Biochemist: What surface does this minibinder cover on its target, sarcosine oxidase subunit gamma from Alphaproteobacteria?

The target sequence is: MAKKHNLPLRGVNSDGASVQVNEVEVGYLVQLAGWGNFADAADKALRSQSLSIPTDYRAPVSRGMMTVWRIAPDRVLVRSDSKLEFASTNDLVALDLSQARVCLTLDGPGTAGLLSRVIALDFDELLFPIGTFVQTSLHHVGVLVERQRRDQLTVIIPTTWARSLTDYLISHLALAV

The 65-residue starting binder is: MTRAEKLPVYLLAETAVEATGSYDIEEALDYIYNGGFGFKDMSFDDFEDKYYDQLKLSLEEIAAQ

The predicted pose of the binder on its target:
Amino acid sequence: MAKKHNLPLRGVNSDGASVQVNEVEVGYLVQLAGWGNFADAADKALRSQSLSIPTDYRAPVSRGMMTVWRIAPDRVLVRSDSKLEFASTNDLVALDLSQARVCLTLDGPGTAGLLSRVIALDFDELLFPIGTFVQTSLHHVGVLVERQRRDQLTVIIPTTWARSLTDYLISHLALAV
Amino acid sequence: MTRAEKLPVYLLAETAVEATGSYDIEEALDYIYNGGFGFKDMSFDDFEDKYYDQLKLSLEEIAAQ
């Protein structure tokens, strides 16, 4: 546990819409990376979990407690509540990110409004549908943002900046009474 | 180092550049050592001695893209 936060916190946007900020356990998180035969190697590695790598760079695939995001042609991110073990091969290596990432949820009718002020993306549901994600910049830090529900988004943040980014997000909210 | 042995260090460099916005070796070493990647069981000096050369090469490769 690299950073402690004073969460959950409930606040409101400048328009009065509420947002609750929570930290959620990331569980086990691994980046699979490769070259040449990455897609075949990664599919083979995920087959025991009845998963394959996504063909879509904006939508993860999920089964049970596992989620797989395709973050580049030769990179995927795998999250699970259960321990992840991947054998290294000539075409595939794994980088354990379980302690290198913090996961926040933002929940409430003000969530899209808050995020639109701090991330240069359109958070309209037609342009950022439920069940999709983007890799983007939040205050000059690379993050993964996923829309879980209309008013609930998840942000995965490097542990090193989790406190500062959490405080930055909170600074755009007025505290609820 | 073979390509398979270099890719984990390359991934660490890539992650450091994405997180810091910098190709500086000292910033990358600091980020990786303190960033939750599992290196705190060795001293920073031992970490630096082991990884400096490969990390610097990786940062130069990323910067040249």

Structural biologist: It covers strands bearing A33, R75, V93 and L95, loops around W35 and A100, and a helical patch at T160 and W161. All structures and effects on binding here are computed from a modelled interface, not measured.

Biochemist: Suppose the binder gets L to D at position 7, E to K at position 14 and A to Y at position 19. What happens to binding?

Structural biologist: It is predicted to weaken greatly, so the starting design stays. In the binder's first helix, L7 rests on target G34, W35 and V93, E14 pairs with target R75, and A19 meets target P158 and W161. The variant cannot be placed reliably. Aspartate on a greasy patch, lysine facing arginine or tyrosine's bulk could each be responsible.

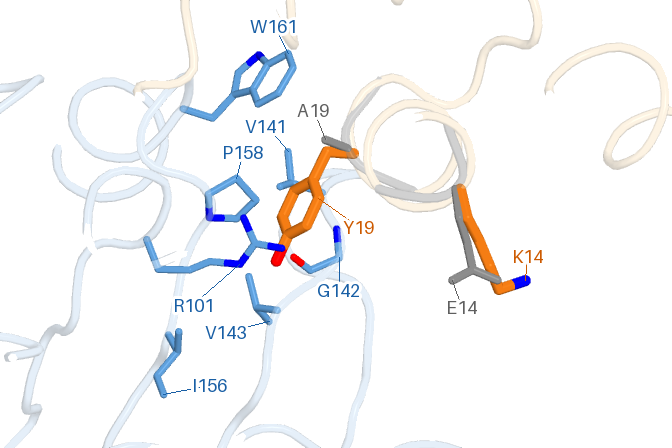
A to Y at position 19 and E to K at position 14 are overlaid on the earlier pose, with old side chains gray, new ones orange and target residues, including R101, P158 and W161, blue. In every panel, a dashed line is a polar contact in that particular model; the description keeps to bonds found in a majority of the models.

Biochemist: Is a design with R to G at position 3, A to T at position 19 and Y to F at position 31 worth synthesizing for tighter binding?

Structural biologist: No, it is expected to bind worse. Glycine gives up R3's packing on target W35. Positions 19 and 31, the latter in the second helix, keep target P158 and T160 respectively, but both lose W161. Reduced cover of the two tryptophans may be the cost.

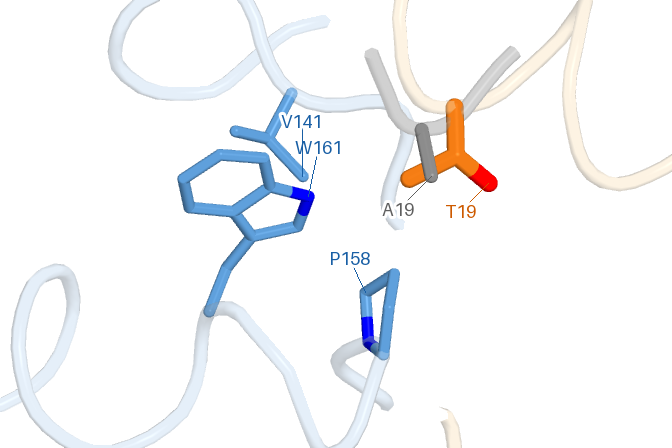
A to T at position 19 is shown with target V141, P158 and W161.

Biochemist: Your verdict on A to G at position 19 alone: help, hindrance or neither?

Structural biologist: A predicted help, making this the best design so far. Alanine's packing on target P158 and W161 gives way to a backbone hydrogen bond with W161, and binder G36 gains one with target A100. Removing the methyl may let the backbone settle differently.

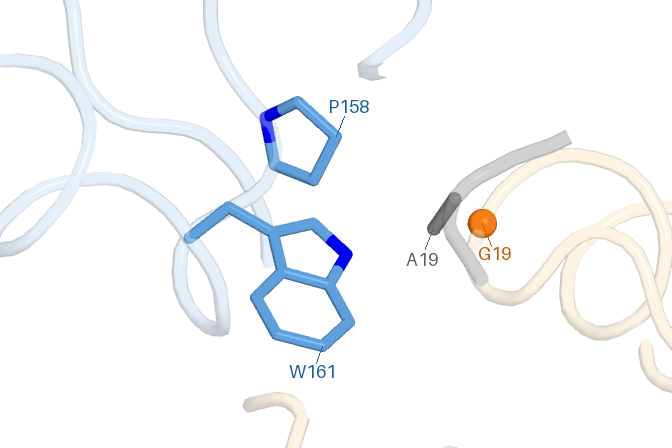
A to G at position 19 appears beside target P158 and W161.

Biochemist: If G to S at position 36 is adopted, is it worth keeping?

Structural biologist: No, predicted binding declines sharply. This loop glycine bonds backbone to backbone with target A100, whereas the serine variant has no dependable placement. The loop may need backbone angles that glycine adopts more easily.

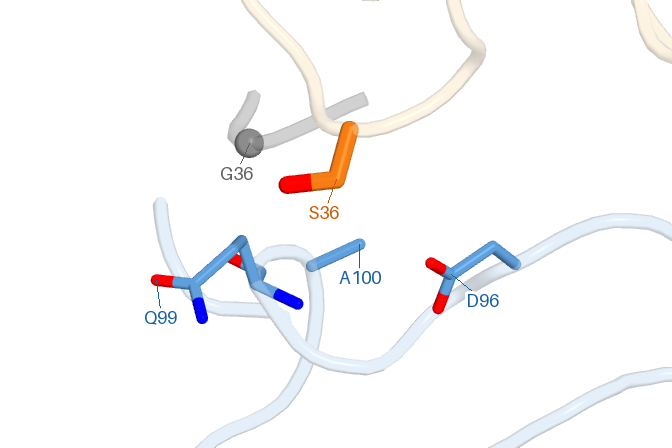
G to S at position 36 is drawn with target D96, Q99 and A100.

Biochemist: Suppose someone swaps in L to E at position 7, P to F at position 8 and Y to H at position 31. An upgrade?

Structural biologist: No, a predicted downgrade. Position 7 keeps target W35 but loses V93, position 8 shifts from target V93 to L95, and histidine still meets target T160. Uncovering V93 and bringing a charge to that nonpolar patch are plausible causes.

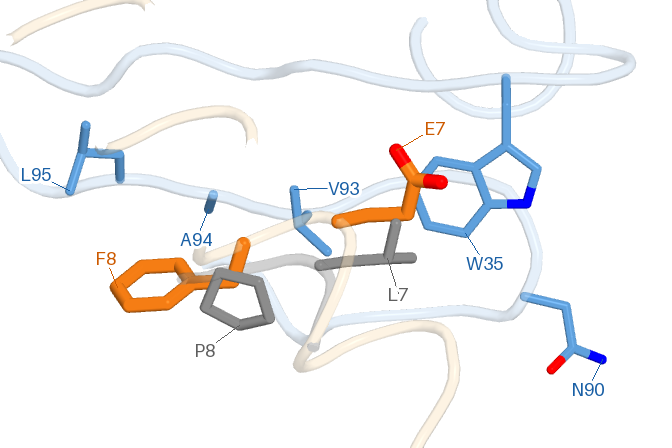
L to E at position 7 and P to F at position 8 appear with target W35, V93 and L95.

Biochemist: Would ordering L to Y at position 7, E to I at position 14 and Y to R at position 31 give me a better binder?

Structural biologist: No, a much worse one, by prediction. The old residues engage target W35, V93, R75 and T160, and the new contacts are too uncertain to read. Isoleucine cannot replace the salt bridge to R75, though any of the three mutations could matter.

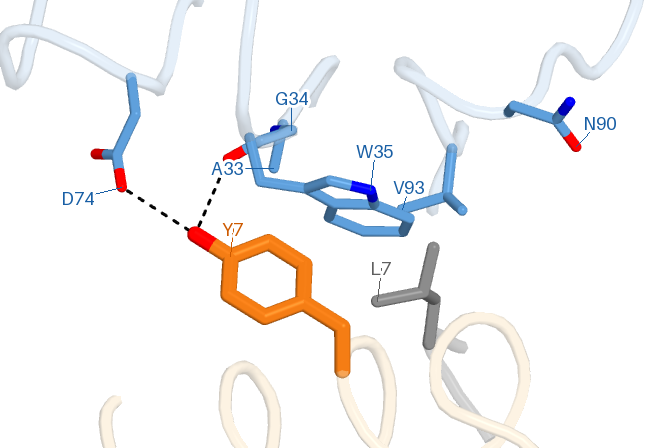
L to Y at position 7 is shown near target A33, W35 and V93.

Biochemist: What happens with Y to R at position 10, G to A at position 19 and E to D at position 26?

Structural biologist: Binding is expected to weaken. Binder Y10 lies against target W35, while arginine finds no lasting partner. Alanine keeps the backbone bond to target W161 and adds P158, and position 26 has no stable contact either way. Binder E18 and Y31 also gain contacts, with target G142 and P158. Losing the aromatic ring may outweigh these gains, and alanine already trails glycine in the single comparison.

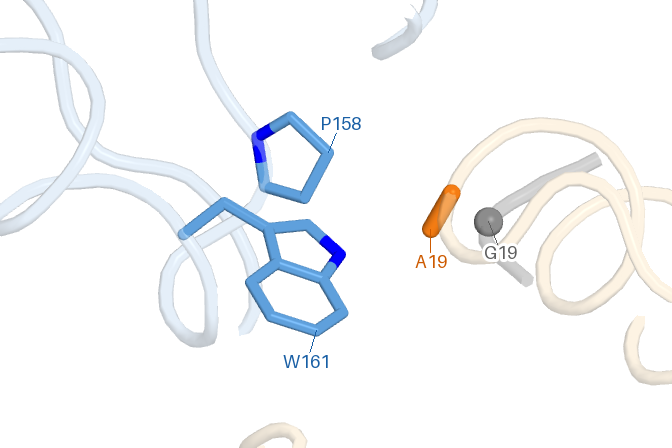
G to A at position 19 is drawn beside target P158 and W161.

Biochemist: Is L to Y at position 7 with Y to H at position 31 and G to V at position 35 worth synthesizing?

Structural biologist: No, modelled binding is worse. Tyrosine keeps target W35 and V93, adds A33 and G34, and hydrogen-bonds to R75. Valine in the loop settles on target A100, which glycine only grazes. But histidine nearly leaves target T160, binder L11 loses target R75, and binder G36 loses its bond. The new contacts apparently fail to compensate.

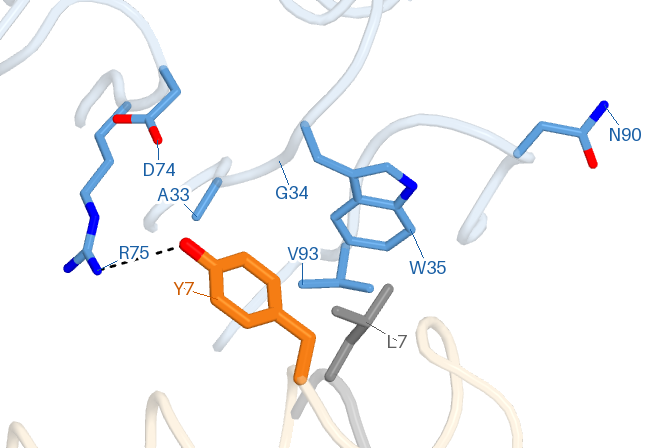
L to Y at position 7 appears with target W35, R75 and V93.

Biochemist: Help, hindrance or neither: P to Y at position 8, E to A at position 27 and L to E at position 57?

Structural biologist: A large predicted help, and all three join G19 in the best design so far. Proline meets only target V93, while tyrosine spans V93 and L95. Binder L7 gains target A33, and binder E18 gains a salt bridge to target R101 and a backbone bond to W161. The earlier bonds from binder G19 and G36 disappear, as does binder F37's contact with target L97.

Tyrosine plausibly covers the nonpolar strand better, and removing proline may relax the helix. Positions 27 and 57, in the second and third helices, make no persistent target contact before or after, but could contribute indirectly.

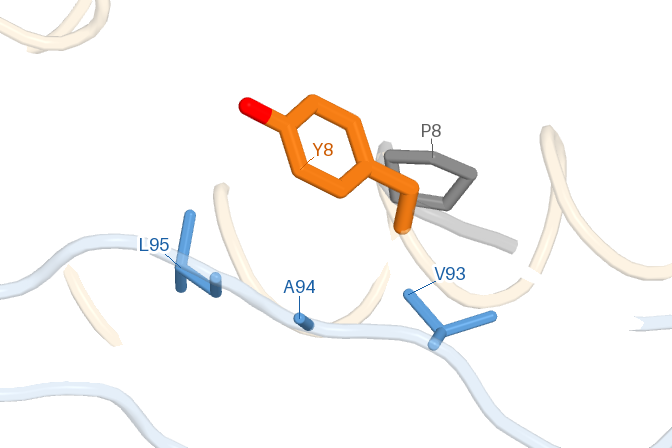
P to Y at position 8 is shown with target V93, A94 and L95.

Biochemist: Would R to K at position 3, L to R at position 12 and F to V at position 37 be worth keeping?

Structural biologist: No, computed binding falls steeply. Position 3 still meets target W35, and positions 12 and 37 still meet target L95, yet binder Y8 loses both its partners. A charge and a smaller side chain around L95 may unsettle that hydrophobic cluster.

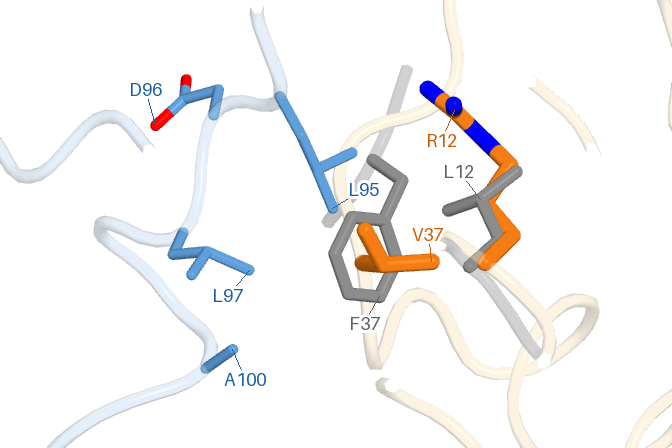
F to V at position 37 and L to R at position 12 appear with target L95, L97 and A100.

Biochemist: Is swapping in L to F at position 11, E to L at position 18 and G to N at position 19 an upgrade?

Structural biologist: No, a major predicted downgrade. Phenylalanine keeps target A33 and R75 but trades L95 for W35 and V93, while binder L7 loses A33. Leucine forfeits E18's links to target R101 and W161. Asparagine only brushes the surface, without glycine's backbone bond, now to target T160. The lost polar anchors may explain much of this.

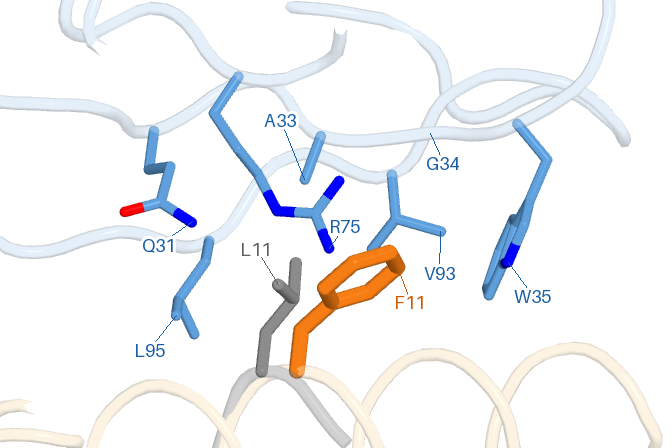
L to F at position 11 is drawn among target A33, W35, R75, V93 and L95.

Biochemist: Would ordering G to M at position 19 give me a better binder?

Structural biologist: No, an equivalent one is predicted, so glycine stays. Methionine keeps the backbone bond to target T160 and lies across A100, P158, T159 and T160, while binder Y31 loses T160. A long, flexible side chain apparently fits, perhaps just exchanging one contact for others.

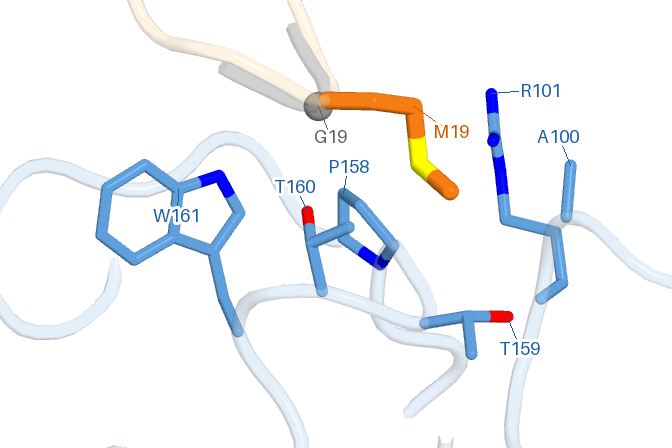
G to M at position 19 is shown with target A100, P158, T159 and T160.

Biochemist: Suppose R to L at position 3, L to F at position 7 and E to L at position 14 are introduced. What happens?

Structural biologist: Predicted binding weakens greatly. Positions 3 and 7 keep their partners, but leucine 14 merely skims target R75, and binder L11 loses it. Binder E18 switches to R75, abandoning target R101 and W161. Despite regained backbone bonds at binder G19 and G36, one glutamate seems a poor substitute for two, though that mutation is not isolated.

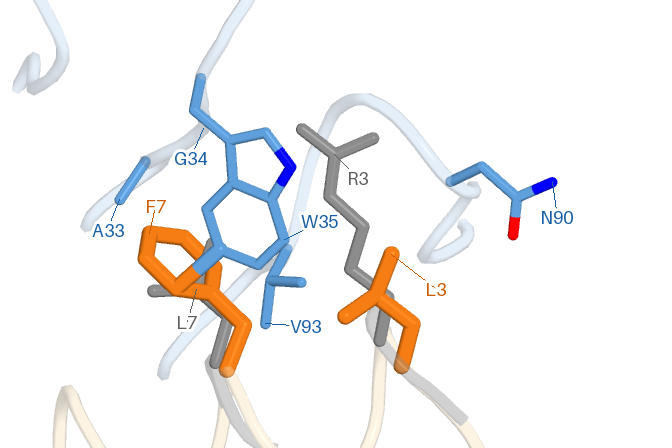
L to F at position 7 and R to L at position 3 appear with target A33, W35 and V93.

Biochemist: Is F to I at position 37 worth synthesizing?

Structural biologist: No, it is expected to bind worse. Phenylalanine rests on target L95, whereas isoleucine hardly reaches it, and binder L12 loses it too. Binder G36 regains its bond to target A100, but the ring's reach seems more valuable.

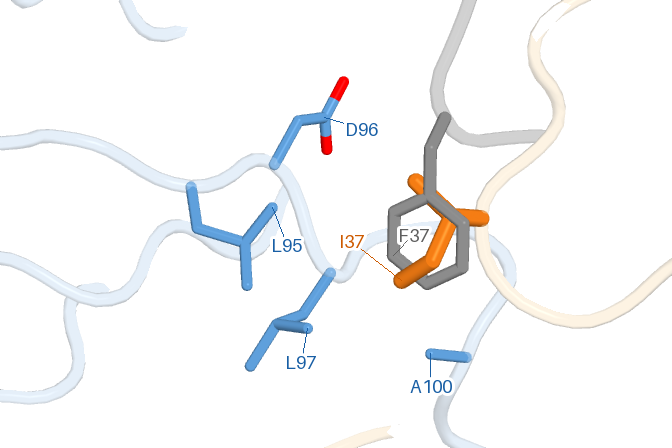
F to I at position 37 is drawn with target L95, D96, L97 and A100.

Biochemist: Your verdict on L to S at position 7, Y to F at position 31 and F to I at position 37?

Structural biologist: A large predicted hindrance. Serine keeps target W35 and V93 but loses A33 and G34, while positions 31 and 37 still meet target T160 and L95. The drop exceeds that for isoleucine alone, plausibly because small, polar serine fills leucine's place poorly.

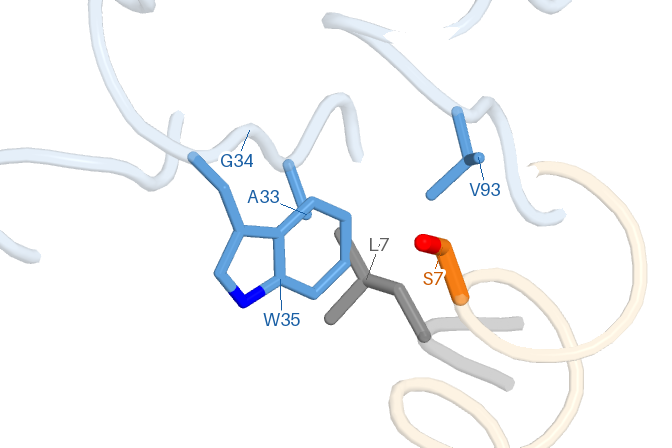
L to S at position 7 is shown with target A33, G34, W35 and V93.

Biochemist: Which design is best overall?

Structural biologist: The one carrying Y8, G19, A27 and E57. It has a confidently modelled interface and is predicted to bind far better than the start.

Its sequence is: MTRAEKLYVYLLAETAVEGTGSYDIEAALDYIYNGGFGFKDMSFDDFEDKYYDQLKESLEEIAAQ

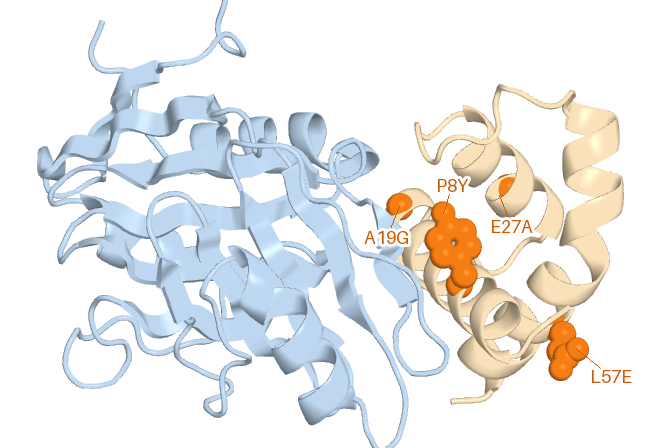
The final complex has the target pale blue, the binder pale orange and side chains that differ from the start as orange spheres.

Biochemist: So what does this target want from a binder?

Structural biologist: The predictions favor a hydrophobic helix face, with binder L7, Y8, L11 and L12 covering target A33, W35, V93 and L95, backed by aromatic F37. They favor glutamates at 14 and 18, facing target R75 and R101, while binder R3 and Y31 rest on target W35 and T160. At position 19 glycine beats alanine, and methionine does about as well as glycine.

They disfavor serine at 36 and isoleucine at 37. Less certainly, because those mutations come in groups, they also disfavor charged or small polar residues in the hydrophobic face and the loss of either glutamate.